Reading the interface of a minibinder for a DUF4240 protein

The target is a DUF4240 domain-containing protein from Bacillota, possibly a single domain of it: MSNDLKMDENEFWKIIDMFDWEHEGDDETVLEEAVNYLSKKSNEEIFAFEDMLSKLLYDLDGVEYAKNIGEYSYVDEEEFFSVDNFLYARCMVIANGRDFYYHVLQHPEEMPKDMEFESLLSISREAYEQKNDEDFDYLPKFDYETYSNKSKWTG

The starting binder has 88 residues: MSLSSEEYKEERRQNFKIVRFLFQLLEYPLSPELEAAIEAIVAELVKQNPDKEKLLELVAYAIEIAEEEGQEEVAEGLIEIYEEIKAQ

Structure prediction before any mutation:
Amino acid sequence: MSNDLKMDENEFWKIIDMFDWEHEGDDETVLEEAVNYLSKKSNEEIFAFEDMLSKLLYDLDGVEYAKNIGEYSYVDEEEFFSVDNFLYARCMVIANGRDFYYHVLQHPEEMPKDMEFESLLSISREAYEQKNDEDFDYLPKFDYETYSNKSKWTG
Amino acid sequence: MSLSSEEYKEERRQNFKIVRFLFQLLEYPLSPELEAAIEAIVAELVKQNPDKEKLLELVAYAIEIAEEEGQEEVAEGLIEIYEEIKAQ
């Protein structure tokens, strides 16, 4: 990997594994343990979590994944495609844990259909602001906005 | 029978609860045959419109393999999944 990510990947997935899916539907409650855990880490560790999250989202940013997200899947440049729904579907892949993430990475057709988990994107901000009582404006190492991974969109 | 938008979303959430549980079962040291059987269940569950009868057949097949191979905890987990899908 050309970029050095500071967070141990095992630590990242342990944080994801804190999600309380018994409260699925109440994202604040689902994420509470992870946010509290991160808010007790150093600012550098919170940034490292955001960097790892950005890398994992970036690696799913491609046409092979986008064409498999359900009703609003990518078709071509002329058809409507919700770039935000695709980002939130990629969030759902990560939220389901390490083994599911790497499974989908190798099997793009198994992207979650019509599933979204936008709240994943707020974890670092919530942890930072809870810890510091200051605005979170950190720019992660990877741009995870849809189309940022240009090599995965040329077909 | 068609589902309302909220019923569809709830079904999706329930299916992914099962997917997460199936990946816990894949952490066991399993035969290639049992791994493939469990992965087939995952592949059906992630579809936009999973076929309930097909799911029950896939889970039953995985239970049979797990029992034949002496994987008691995996078989117990798969039986729980079978009953949950059947109750839906």
């Amino acid at each position: 990997m050309s970029n050095d990510l500071k967070m141990d990947e095992n630590e990242f997935w342990k944080i994801i594994d804190m999600f309380d899916w018994e409260h699925e539907g109440d994202d604040e409650t689902v994420l509470e343990e992870a946010v509290n855990y991160l808010s007790k880490k150093s600012n550098e560790e919170i940034f490292a979590f955001e960097d790892m999250l950005s890398k994992l989202l970036y690696d799913l940013d491609g046409v092979e994944y986008a064409k498999n997200i359900g009703e609003y899947s990518y078709v071509d440049e002329e058809e409507f495609f919700s770039v935000d729904n695709f980002l939130y579907a990629r969030c759902m892949v990560i939220a389901n844990g390490r083994d599911f993430y790497y499974h989908v990475l190798q099997h793009p057709e198994e992207m979650p259909k019509d599933m979204e988990f936008e709240s994943l994107l707020s974890i670092s901000r919530e942890a930072y602001e809870q810890k510091n009582d200051e605005d979170f404006d950190y720019l992660p190492k990877f741009d995870y906005e849809t189309y940022s991974n240009k090599s995965k969109w040329t077909g | 029978m068609s589902l309302s938008s909220e019923e569809y979303k709830e079904e999706r959430r329930q299916n992914f609860k099962i997917v997460r549980f199936l990946f816990q079962l894949l952490e066991y040291p399993l035969s290639p045959e049992l791994e493939a059987a469990i992965e087939a269940i995952v592949a059906e569950l992630v579809k936009q419109n999973p076929d309930k009868e097909k799911l029950l057949e896939l889970v039953a097949y995985a239970i049979e393999i797990a029992e034949e191979e002496g994987q008691e905890e995996v078989a117990e987990g798969l039986i729980e999944i079978y009953e949950e899908i059947k109750a839906q």

Every structure here is computed, and every verdict on binding comes from those models, with nothing measured.

The target site includes the helical residues Asn96, Asp99, Phe100 and His103, flanked by loops carrying Trp21, Glu24 and the stretch from Glu110 to Glu116. The binder meets it mainly with its first helix. Each mutant is made from, and compared with, the best design so far, called the reference.

Would you expect R12A to destabilise the complex?

Result: Yes, it is likely destabilised. Arg12, in the binder's first helix, hydrogen-bonds to the backbone of target Lys113 and rests against Met115. Alanine still touches Met115 but cannot make the bond, and binder Tyr8 also loses its hold on target Asp114. A polar side chain here may help secure the whole loop.

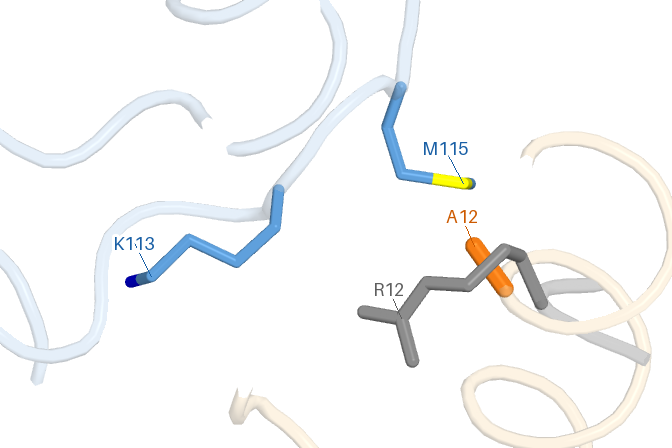
R12A beside target Lys113 and Met115, with the old side chain gray, the new one orange and target residues blue. Dashes in these pictures mark polar contacts in a single prediction; the text counts only contacts that most of the models share.

What is the effect of V46F on binding?

Result: Very unfavourable, by prediction. Val46, in the binder's second helix, sits against target Glu110. With phenylalanine, no reliable bound arrangement emerges, perhaps because the ring needs more room than this spot offers.

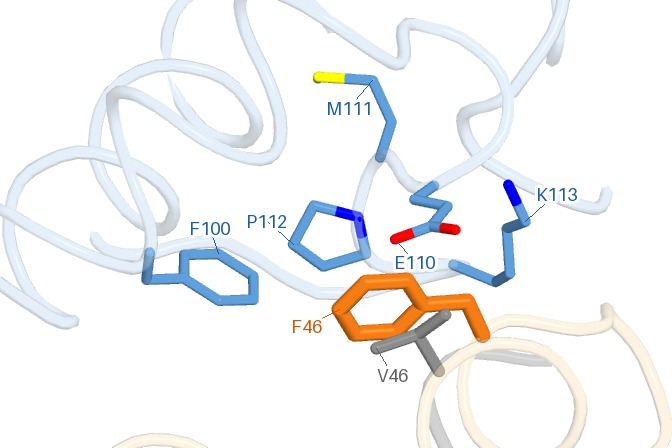
V46F with target Phe100 and the Glu110 to Lys113 stretch.

How would you characterise the impact of F23W on the bound state?

Result: The modelled bound state is greatly destabilised. Phe23, in the binder's first helix, lies against target Asp99, Phe100 and His103. Tryptophan is also aromatic, yet the mutant cannot be placed with confidence. Its larger ring may overfill the space.

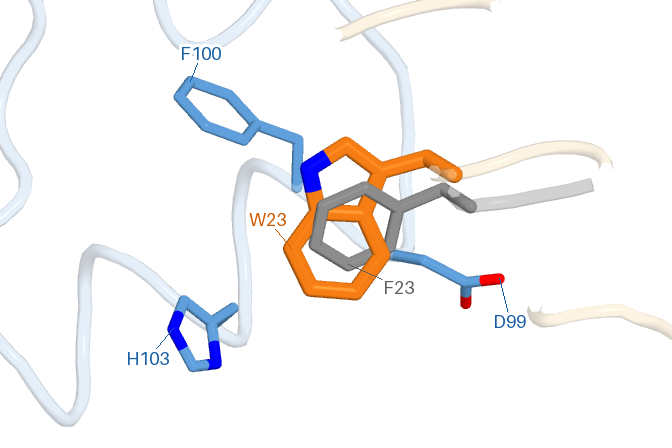
F23W with target Asp99, Phe100 and His103.

Does F23H affect how the binder holds the target?

Result: It seems to: predicted binding weakens sharply, and the pose is again uncertain. Histidine is smaller and more polar, and probably makes a poor partner for target Phe100. Together with the tryptophan mutant, it suggests that both size and hydrophobicity matter here.

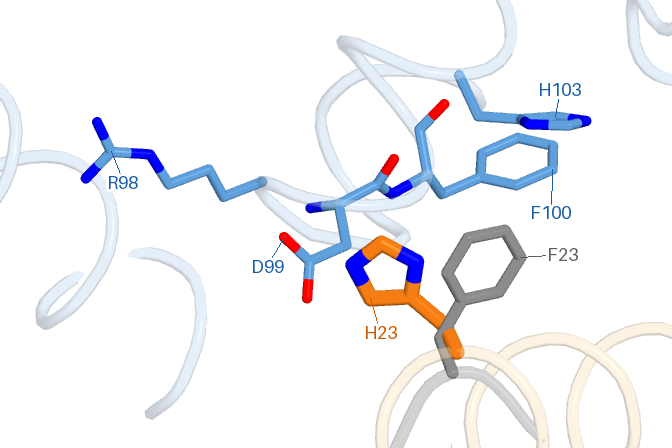
F23H laid onto the earlier design's pose, near target Arg98, Asp99, Phe100 and His103.

Does F23H/V46N bind more tightly or more loosely than the reference?

Result: Far more loosely in the prediction, with no dependable pose. Polar groups replace both the ring against target Phe100 and the valine against Glu110. F23H is already damaging alone, so the effect of Asn46 cannot be read.

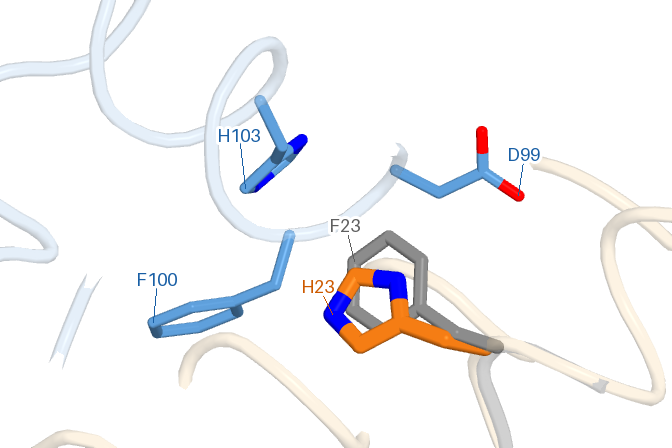
F23H from the double mutant, laid onto the earlier pose by target Asp99, Phe100 and His103.

Would you expect R13Y to destabilise the complex?

Result: No, stability likely stays about the same. Arg13, in the binder's first helix, leans on target Glu24. Tyrosine keeps that contact, reaches Met92 and Met115, and hydrogen-bonds to the Glu116 backbone, while binder Phe16 now touches target Asn96. Losing a positive charge beside acidic residues may offset these gains. Arg13 stays.

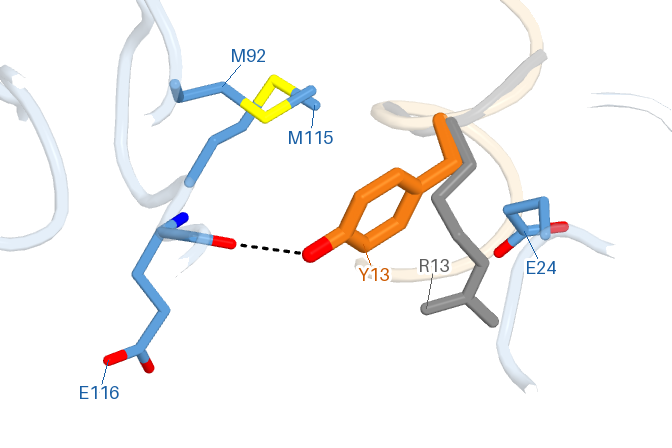
R13Y with target Glu24, Met92, Met115 and Glu116.

How does R20Y bear on binding?

Result: Unfavourably: computed binding suffers badly. Arg20, in the binder's first helix, packs against target Trp21 and Asn96, forms a salt bridge with Glu24 and hydrogen-bonds to Asn96. The mutant has no trustworthy pose, plausibly because a rigid, neutral ring cannot match that combination of reach and charge.

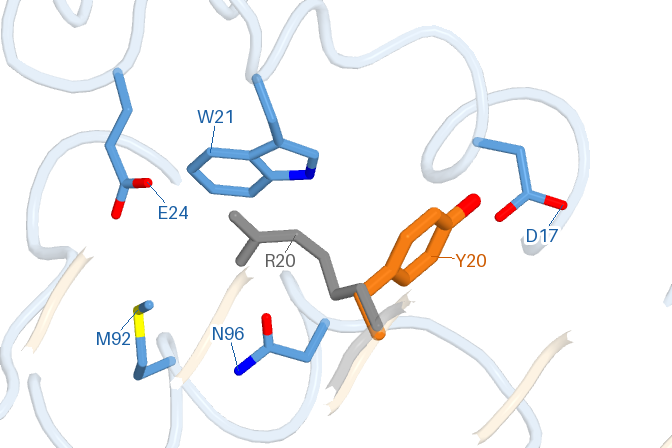
R20Y laid onto the earlier pose, near target Asp17, Trp21, Glu24, Met92 and Asn96.

What does R12Q do to the bound state?

Result: The bound state is predicted to be stabilised, and this mutant becomes the reference. Like arginine, glutamine bonds to the backbone of target Lys113 and touches Met115. Recalling alanine, we can infer that the hydrogen bond matters and the charge is dispensable. The contacts do not explain why glutamine does better than arginine.

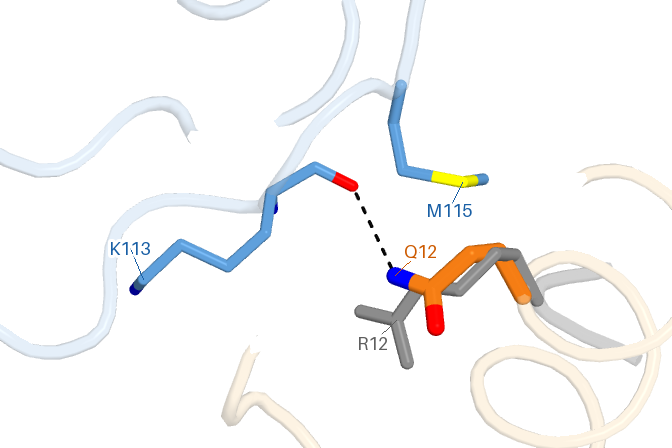
R12Q with target Lys113 and Met115.

Can you tell whether K54E affects binding?

Result: In the model, it doesn't appear to. Position 54 lies in the binder's third helix, where neither lysine nor glutamate keeps contact with the target, which probably explains why reversing the charge matters little. The reference is unchanged.

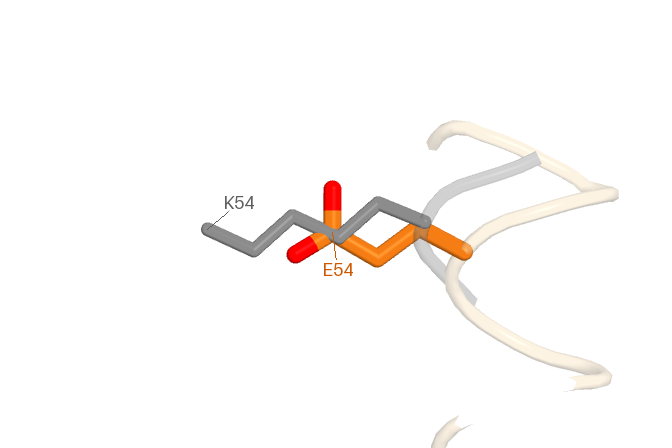
K54E, with no target residue near enough to draw.

Does V42H bind more tightly or more loosely than the reference?

Result: It is predicted to bind much more loosely. Val42, in the binder's second helix, only grazes target Glu110, yet histidine leaves the pose in doubt. A bulkier, polar ring might crowd the interface or disturb the binder's own packing.

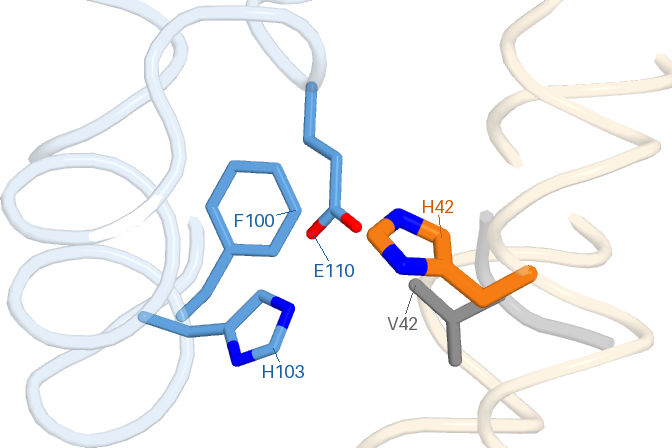
V42H with target Phe100, His103 and Glu110.

Would you expect I65V to destabilise the complex?

Result: No, stability is likely much the same. Neither side chain has a lasting target contact from this spot in the binder's third helix. Binder Phe16 picks up a contact with target Asn96, without evident benefit, and Ile65 is kept.

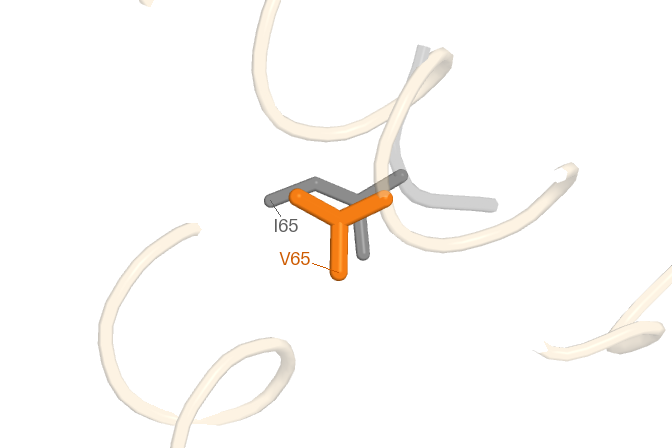
I65V, with no target residue within drawing range.

How would you describe the effect of V19P on binding?

Result: Strongly unfavourable in the model, with no convincing pose. Binder Val19 presses on target Phe100 from the middle of the first helix. Proline lacks the backbone NH that a helix needs, so it probably distorts the main binding surface.

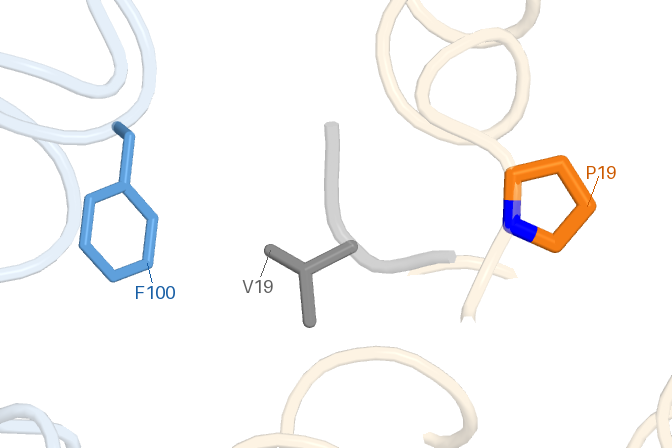
V19P laid onto the earlier pose, beside target Phe100.

What is the impact of E27T/Q48H on the bound state?

Result: The computed bound state is heavily destabilised. Glu27, in the binder's first helix, sits near the like charge of target Asp99, and threonine removes that repulsion while hardly reaching the aspartate. Gln48, in a binder loop, packs on target Lys113 and hydrogen-bonds to Asp114, whereas histidine merely brushes Asp114. The pose also shifts. Losing the loop contacts is a plausible cause, but neither replacement is tested alone.

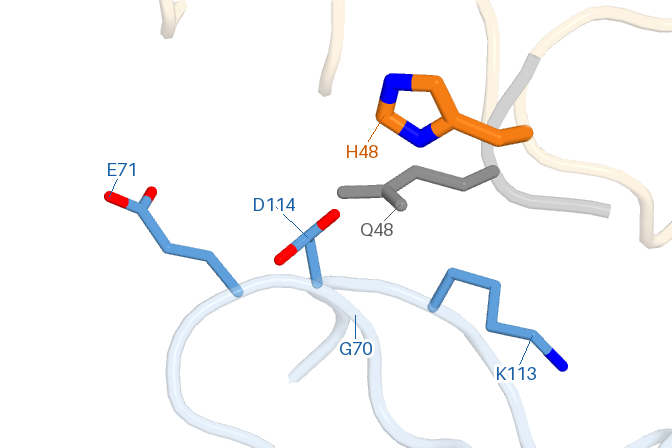
Q48H with target Gly70, Glu71, Lys113 and Asp114.

Does E27R/Q88R affect how the binder holds the target?

Result: It seems to: predicted binding improves, and both replacements enter the reference. Arg27 turns the repulsion with target Asp99 into a salt bridge. Position 88, the binder's last residue, has no steady target contact either way. The bridge is the likelier explanation, though the pair is never separated.

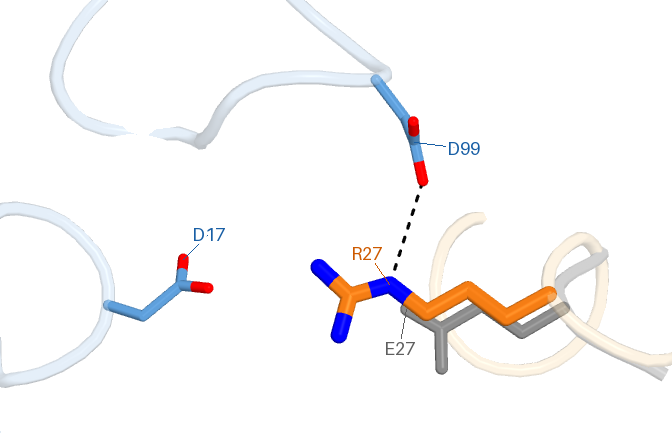
E27R with target Asp17 and Asp99.

Does F16M bind more tightly or more loosely than the reference?

Result: More tightly, by prediction, so it becomes the reference. Phe16, in the binder's first helix, packs against target Phe100, Pro112 and Met115. Methionine keeps these and adds Asn96, while binder Lys9 gains a hydrogen bond to the backbone of target Asp114. The Asn96 contact also arose in neutral mutants, so a flexible chain settling better into this hydrophobic patch may matter more.

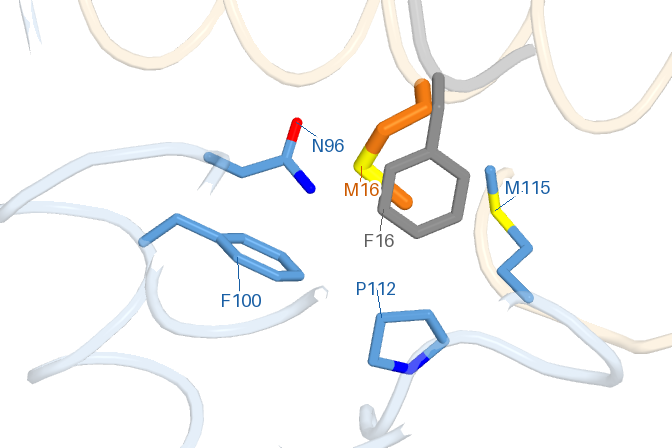
F16M with target Asn96, Phe100, Pro112 and Met115.

Would you expect K9P/R27K to destabilise the complex?

Result: Yes, it is likely destabilised, and the reference stands. Lys27 preserves the salt bridge to target Asp99, but Pro9, early in the binder's first helix, loses the bond to the Asp114 backbone. The pose moves: binder Tyr8 loses its bond to target Asp114, Gln12 leaves Met115, and Met16 leaves Pro112. These losses cluster near the proline, making it the suspect, although its effect is not isolated.

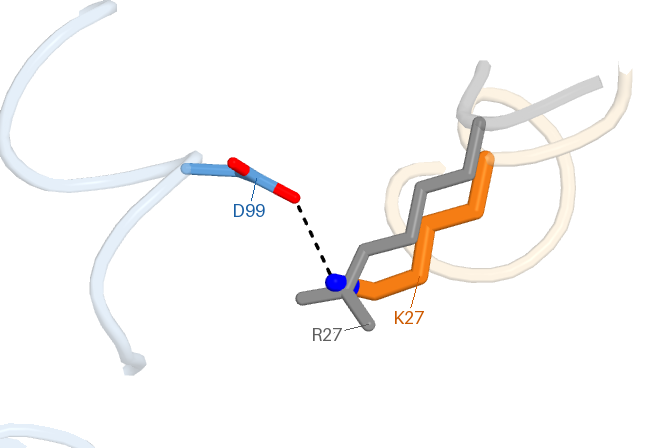
R27K with target Asp99.

The best design overall carries R12Q/F16M/E27R/Q88R. It has a confidently modelled interface and is predicted to bind far better than the start: MSLSSEEYKEEQRQNMKIVRFLFQLLRYPLSPELEAAIEAIVAELVKQNPDKEKLLELVAYAIEIAEEEGQEEVAEGLIEIYEEIKAR

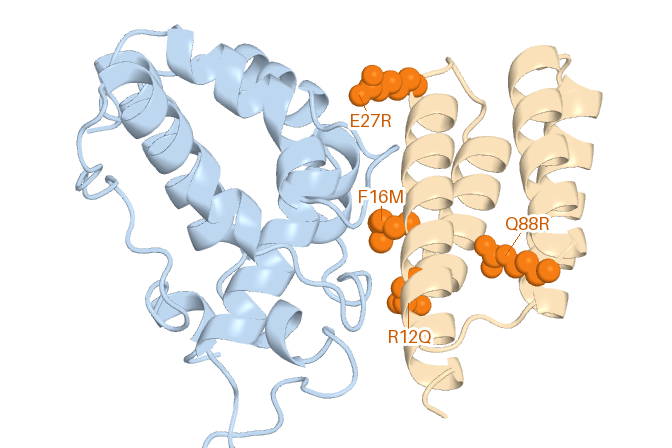
The final complex, with the target pale blue, the binder pale orange and side chains that differ from the start as orange spheres.

For this target, the predictions favour an unbroken first helix that presents Met16, Val19 and Phe23 to the hydrophobic surface around target Phe100. Positive charges flank that patch, with binder Arg20 meeting target Glu24 and Asn96, and binder Arg27 meeting target Asp99. They also favour hydrogen-bonding side chains at binder positions 8, 9, 12 and 48, holding target Lys113 and Asp114, with glutamine preferred at 12 and compact valines at 42 and 46 beside target Glu110.

The models argue against proline in the first helix, rings at 20, 42 or 46, a larger or more polar ring at 23, and shortening position 12 to alanine. Positions 13, 54 and 65 tolerate the replacements tried, and position 13 shows that extra contacts alone need not improve predicted binding.